How does a protein grip a surface where charged side chains lie beside small nonpolar patches? It has to cover the patches without stranding the charges. That is the problem posed by the C-terminal zinc-finger domain of DNA topoisomerase I from Vibrionaceae, approached here with a nanobody. All structures and changes in binding come from computation, not experiment.

The target sequence: MFIGCESYPECHYIAHMDEEQPQKQIACPACSKGNLVERKSRYGKVFHACDSYPKCDFALNTEPVEGECQECGFKLLTKKKSGLVCADRKCQAVQK

The starting nanobody: QVQLQESGGGLVQAGGSLRLSCAASGSTSRYHSWGWYRQAPGKQRELVAAILRTGRTKYANSVKGRFTISRDNAANTVYLQMNSLKPEDTAVYYCNVDRYNPDGEPYDYWGQGTQVTVSS

Here is the predicted structure of the unmutated complex.
């Protein structure tokens, strides 16, 4: 049975599990209770978002990389032109 | 929707201190990074301090050792303690919290700002 929420920002239920992937999922670095899942925007752009939306709205529109930021300890990195960086937008420390 | 309210600004003599507050109202999340930014007349807005989801803090070089950011997650409030103030710290100070829209794009919420004026 699926219990769902169609409205933002406050939702009491999660309607659907997105699970066609038996592979390891990346735990959401913001809430630690959900996992990042691949989604498409209304404009066809691929991004990754926490499956506990709307309770957790963390998202990343660059490639997620498992790892812990050496600067702040945030548990997600991402690839950018400058190299591997912290996925927290207010950190973005380059990893060494 | 989140609304942010800055307070605590004012006029202070050089060398003095001020404590800024930023309270969030409406629907909130405790799992967001917060920042304080400032903008002086004719200048670009710059990040002054951030407190990250992990609790780690970051500071602009110009304020390191003088400013301290902190937060009270239960009160959904962040603070900026500003010590040893200098005339070049004069600016409108804004707080900001990182959010994302349903299409996964950054959607920042900003406060209206609070003026800090440091006289020499």
């Amino acid at each position: 049975m699926f219990i769902g929420c169609e409205s933002y920002p406050e939702c009491h239920y999660i309607a659907h599990m997105d699970e066609e992937q038996p592979q390891k999922q990346i735990a959401c670095p913001a809430c630690s209770k959900g996992n990042l899942v691949e989604r498409k925007s209304r404009y066809g752009k691929v991004f990754h978002a926490c499956d506990s939306y709307p309770k957790c709205d963390f998202a990343l529109n660059t490639e997620p990389v498992e790892g812990e930021c050496q600067e702040c300890g945030f548990k997600l990195l991402t690839k950018k032109k400058s190299g591997l960086v912290c996925a927290d937008r207010k950190c973005q420390a380059v990893q060494k | 929707q989140v609304q942010l309210q800055e307070s605590g600004g004012g006029l202070v003599q050089a060398g003095g201190s001020l404590r800024l507050s930023c309270a969030a109202s409406g629907s909130t999340s405790r799992y967001h990074s917060w920042g304080w930014y400032r903008q002086a007349p004719g200048k670009q807005r710059e990040l002054v301090a951030a407190i990250l989801r992990t609790g780690r803090t970051k500071y602009a070089n110009s304020v390191k050792g003088r400013f301290t950011i902190s937060r009270d997650n239960a009160a959904n409030t962040v603070y900026l303690q500003m010590n040893s103030l200098k005339p070049e710290d004069t600016a409108v100070y804004y707080c900001n919290v990182d959010r994302y829209n349903p299409d996964g794009e950054p959607y920042d919420y900003w406060g209206q700002g609070t003026q800090v004026t440091v006289s020499s």

Numbering runs sequentially along each chain, not by an antibody scheme. At the start, the binder's S33, Y37, N96 and D98 gather around target K90. Its CDR2 loop covers target C72, F74 and C91, while CDR3 reaches target R42, D57 and R89. Each design is made from the running best and compared with it.

The first design changes D to S at position 103, in CDR3, and computed binding goes up. The aspartate makes a salt bridge and a backbone hydrogen bond with target R42, whereas serine only grazes target S41 and F47. The contacts do not explain the gain, but S103 enters the running best.

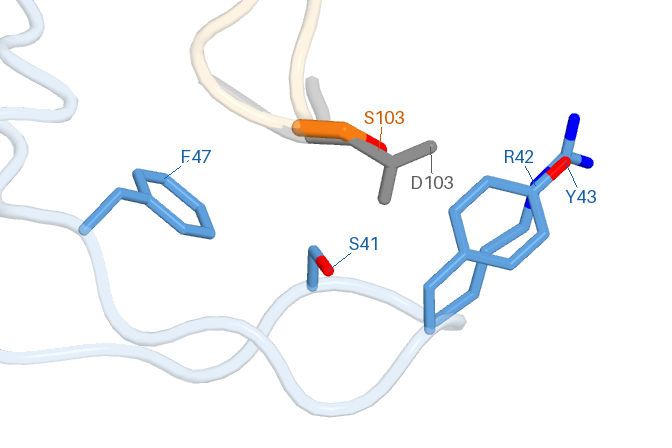
D to S at position 103 near target S41, R42 and F47, with the old side chain gray, the new one orange and target residues blue. Here and below, any dashes link polar atoms that lie close in one sampled model; some don't hold up in repeat predictions, and the text doesn't count them.

Next come three CDR3 replacements: N to Q at position 96, Y to N at 100 and S to I at 103. This is expected to be a weaker binder. Q96 keeps the hydrogen bond to target K90, and I103 remains peripheral. Position 100 moves from target A59 and R89 to D57 and F58, and binder H32 loses a hydrogen bond to target D57. No single replacement can be blamed.

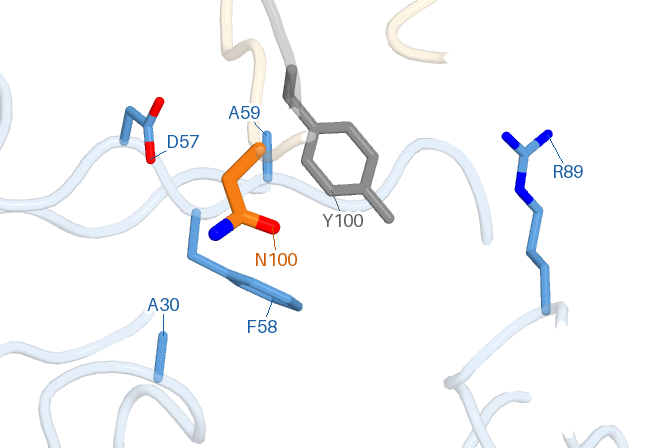
Y to N at position 100, with target D57, F58, A59 and R89.

With V to W at position 97, in CDR3, computed binding falls sharply. Valine hardly meets target K90, and tryptophan only brushes R89 and K90. The contacts say little, though the large ring may disturb the loop.

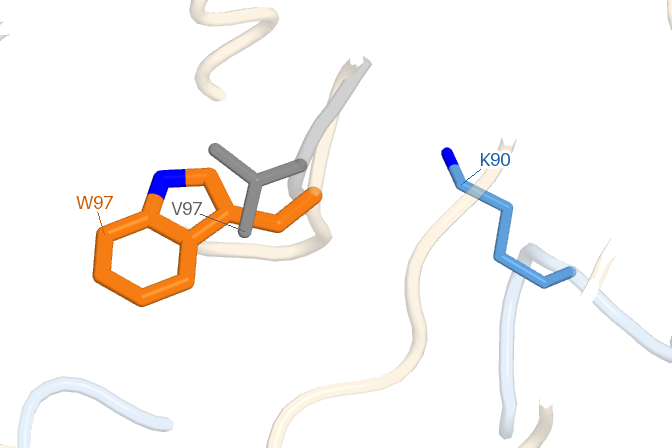
V to W at position 97, beside target K90.

Changing Y to N at position 31 and S to L at 33, in CDR1, along with R to K at 99, in CDR3, lowers computed binding. N31 gives up the ring's packing on target A30 and C31. L33 lies against target R89 and K90 but cannot make serine's hydrogen bond to D88. K99 loses the salt bridge to target D57. Any of these losses could matter.

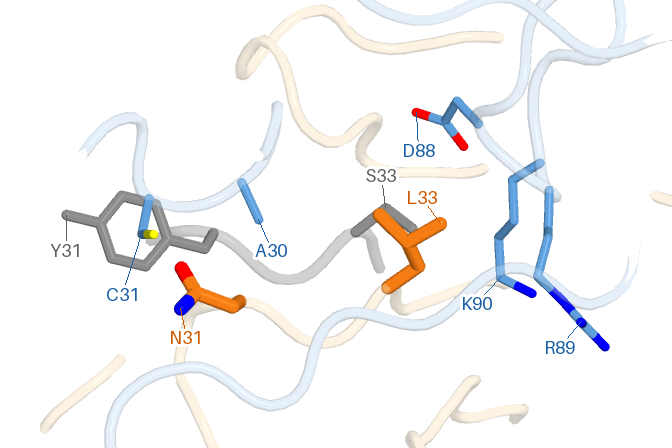
Y to N at position 31 and S to L at 33, with target A30, C31, D88 and K90.

Y to Q at position 100 leaves computed binding about level. Glutamine keeps contact with target A59 and trades R89 for Y53 and D57. The aromatic ring seems dispensable, but the running best is unchanged.

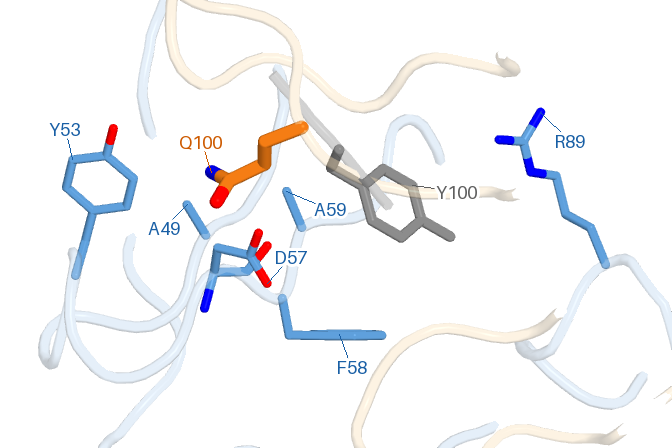
Y to Q at position 100, among target Y53, D57, A59 and R89.

S to K at position 33 is expected to give a much weaker binder, with no reliable placement on the target. Serine hydrogen-bonds to target D88 and sits against K90. Lysine might seem a partner for D88, but it probably crowds this spot and brings positive charge too near target R89 and K90.

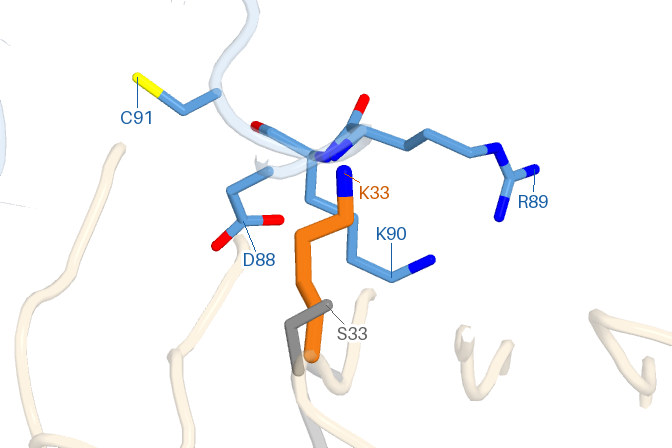
S to K at position 33, overlaid on the earlier pose with target D88, R89 and K90.

Computed binding goes down with L to M at position 52, in CDR2. Methionine keeps leucine's contacts with target C72, K90 and C91 and adds D88, while binder H32 loses its bond to target D57. Branched leucine may fit more snugly than a flexible chain.

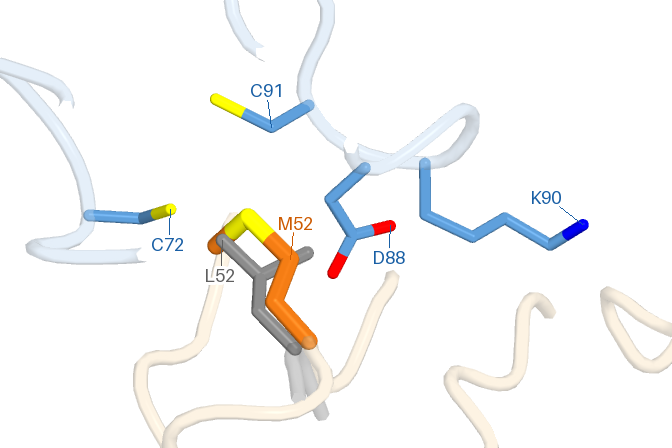
L to M at position 52, against target C72, D88, K90 and C91.

H to N at position 32, in CDR1, brings a large drop in computed binding. Histidine hydrogen-bonds to target D57, while asparagine holds no lasting contact. It can donate hydrogen bonds too, so the difficulty is probably reach or geometry.

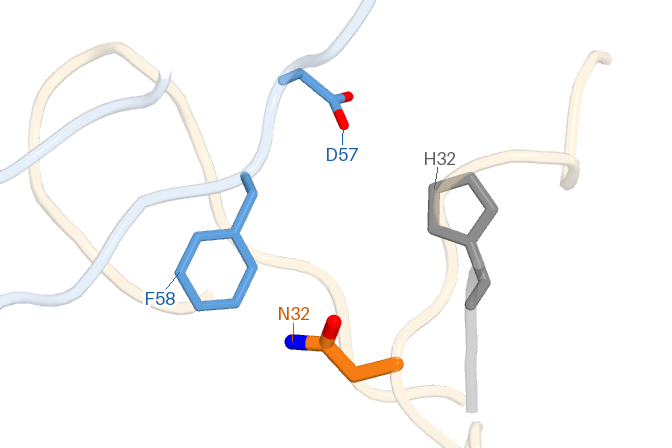
H to N at position 32, near target D57 and F58.

After K to Y at position 58, in CDR2, the nanobody is expected to bind far more weakly and has no dependable pose. Lysine hydrogen-bonds to the backbone of target K90 and C91. Its flexible, charged tip suits carbonyl oxygens in a way a rigid ring presumably cannot copy.

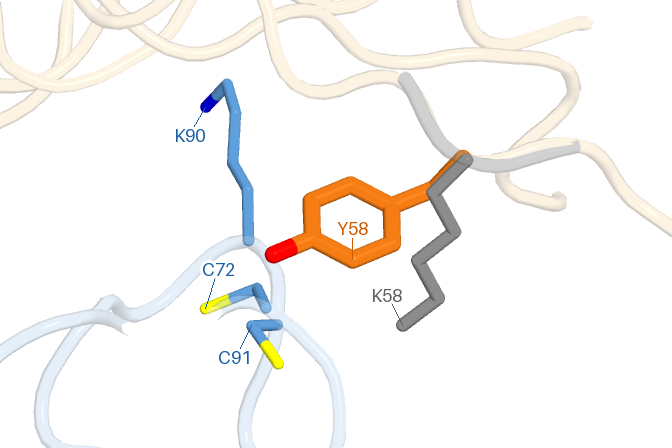
K to Y at position 58, overlaid on the earlier pose with target C72, K90 and C91.

Another design combines Y to L at position 31 and G to S at 35, in CDR1, with R to K at 56, in CDR2. Computed binding drops steeply, and the pose becomes uncertain. Beforehand, Y31 rests on target A30 and C31, G35 skims target K90, and R56 lies on target C72 and bonds to the E71 backbone. Their effects cannot be separated here.

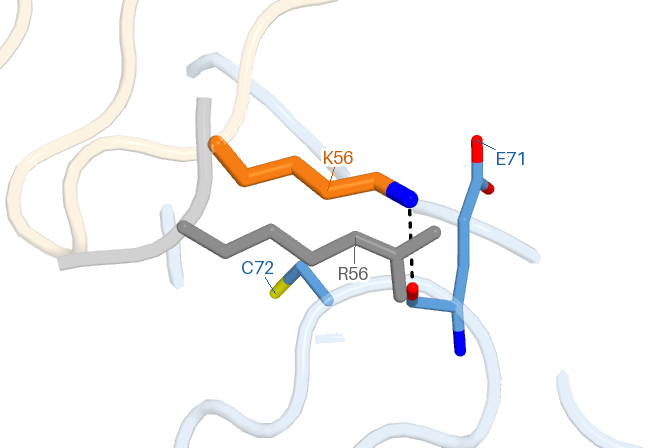
R to K at position 56, with target E71 and C72.

Y to V at position 100 raises computed binding. Valine leaves target A59 and R89 for D57, and binder H32 and N96 gain packing on target D57 and K90 respectively. A compact, branched residue may let its neighbours settle closer. This becomes the running best.

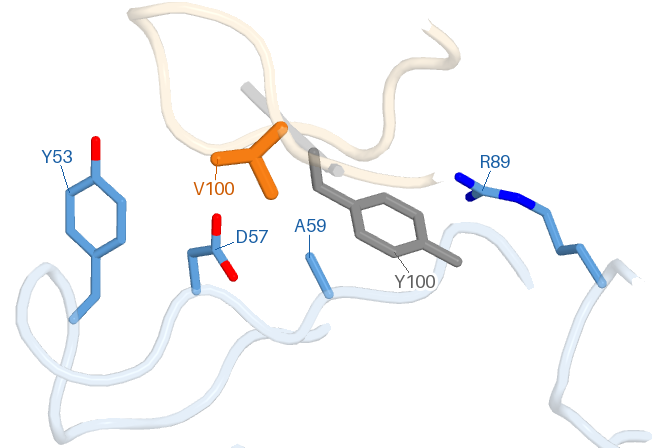
Y to V at position 100, with target Y53, D57, A59 and R89.

R to I at position 53, in CDR2, comes with S to D at 103 and D to S at 108, in CDR3. The result is expected to be a stronger binder. Isoleucine keeps arginine's contacts with target F58, F74 and D88 and adds A30, a largely nonpolar setting that should suit it. D103 regains its bonds to target R42, while S108 gives up a salt bridge to target R89. All three are carried forward, with no individual credit; on its own, serine was earlier preferred at 103.

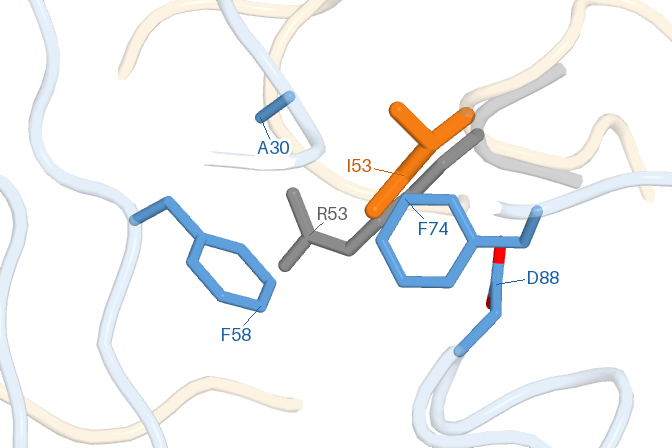
R to I at position 53, among target A30, F58, F74 and D88.

L to F at position 52, K to V at 58 and V to P at 100 together send computed binding far down, leaving no trustworthy pose. L52 had been packed among target C72, D88, K90 and C91, and V100 had shifted onto target A59, L60 and N61. Valine cannot make K58's bond to the target K90 backbone, which echoes the tyrosine result without isolating a cause.

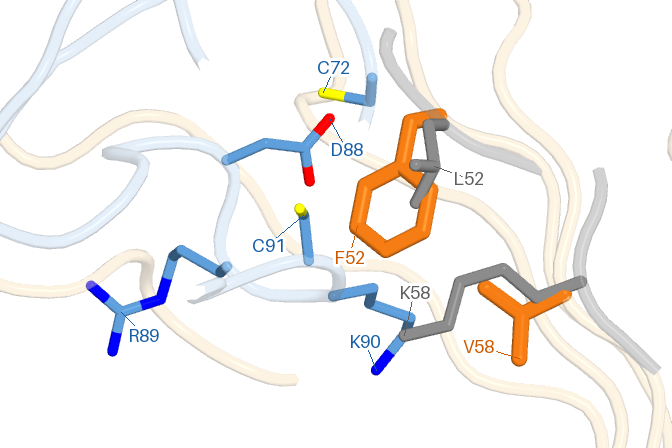
L to F at position 52 and K to V at 58, overlaid on the earlier pose with target C72, K90 and C91.

R to K at position 56, now alone, makes little difference to computed binding. Lysine stays on target C72 but loses the bond to the E71 backbone, so that bond appears expendable. This points toward positions 31 or 35 in the earlier combination, although the background differs. R56 stays.

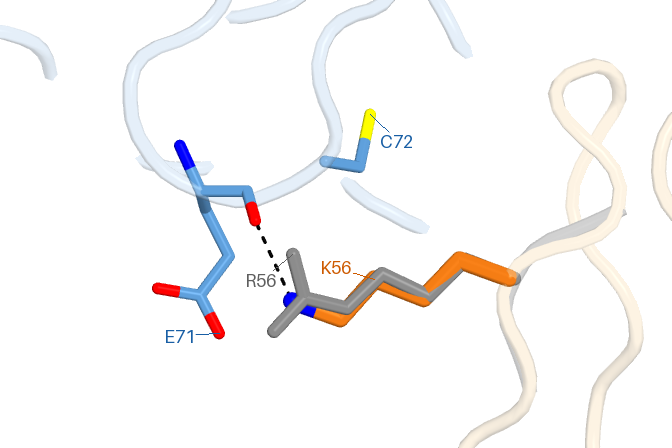
R to K at position 56, beside target E71 and C72.

A design with I to V at position 53, N to W at 96 and V to F at 100 is expected to be a far weaker binder. V53 keeps target F74 but lets go of A30 and F58. F100 adds target R89 to valine's contacts. W96 presses on target K90 in place of a hydrogen bond, and binder Y37 loses its own bond to that lysine. Both lost packing and lost polar partners are plausible causes.

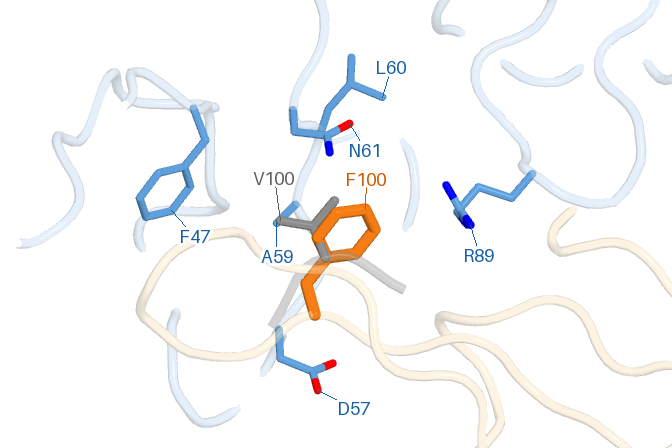
V to F at position 100, with target A59, L60, N61 and R89.

G to Y at position 35 reduces computed binding. Unlike glycine, tyrosine packs on target K90 and bonds to its backbone, but binder S33 and Y37 lose their hydrogen bonds to that residue. The ring seems to displace better interactions than it supplies.

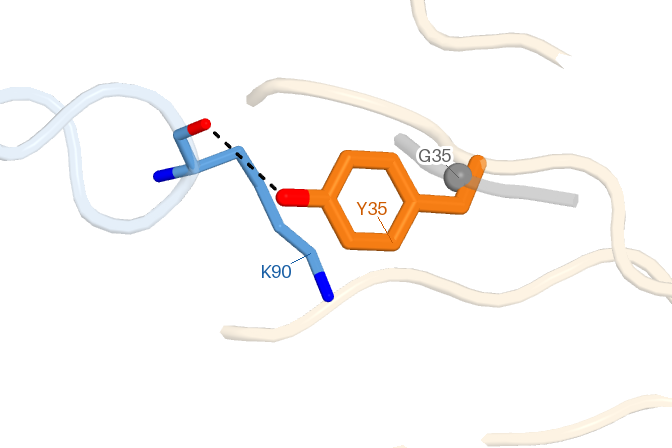
G to Y at position 35, beside target K90.

With D to L at position 98, in CDR3, computed binding is essentially unchanged. Leucine still packs on target R89 but forfeits the salt bridge to K90, suggesting that this charge pair adds little overall. D98 is kept.

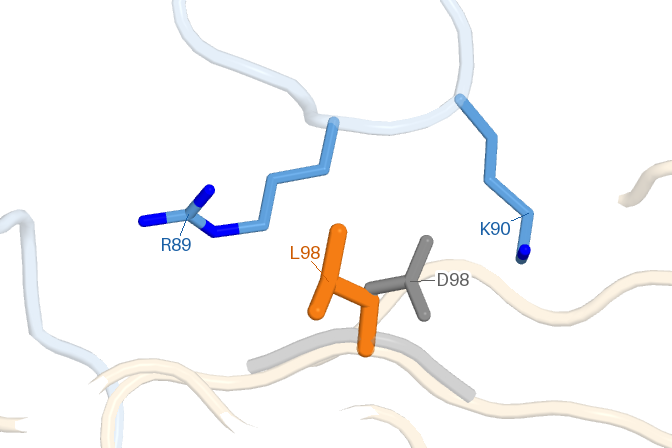
D to L at position 98, with target R89 and K90.

The best design overall carries R to I at position 53, Y to V at 100 and D to S at 108, with position 103 back at its original aspartate. It has a confidently modelled interface and is expected to bind far more strongly than the start.

Its sequence: QVQLQESGGGLVQAGGSLRLSCAASGSTSRYHSWGWYRQAPGKQRELVAAILITGRTKYANSVKGRFTISRDNAANTVYLQMNSLKPEDTAVYYCNVDRVNPDGEPYSYWGQGTQVTVSS

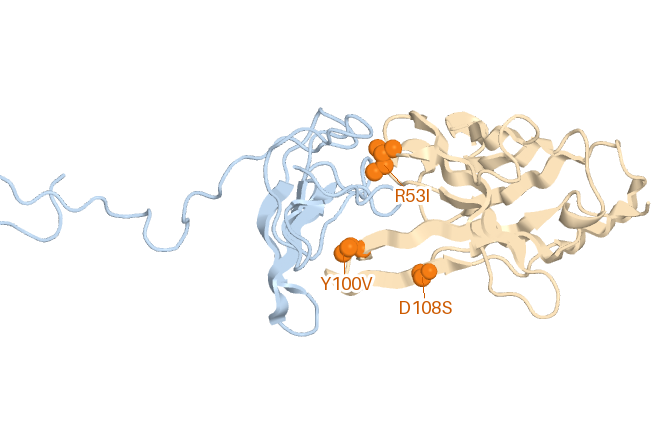
The final complex, with the target pale blue, the binder pale orange and side chains that differ from the start as orange spheres.

The predictions favor a binder that surrounds target K90 with well-placed polar groups: a small serine at 33, hydrogen-bonding Y37 and N96, and lysine at 58 for the backbone, with glycine leaving room at 35. They favor histidine at 32 facing target D57, and leucine over methionine at 52 against target C72 and C91. Valine is the preferred residue tried at 100. Isoleucine at 53 fits the patch of target A30, F58 and F74, though it was never tested alone.

Positions 56 and 98 tolerate lysine and leucine respectively, and a salt bridge from 103 is no guarantee of a gain. What the predictions disfavor is bulk at 35 or 97, lysine at 33, and giving up H32 or K58.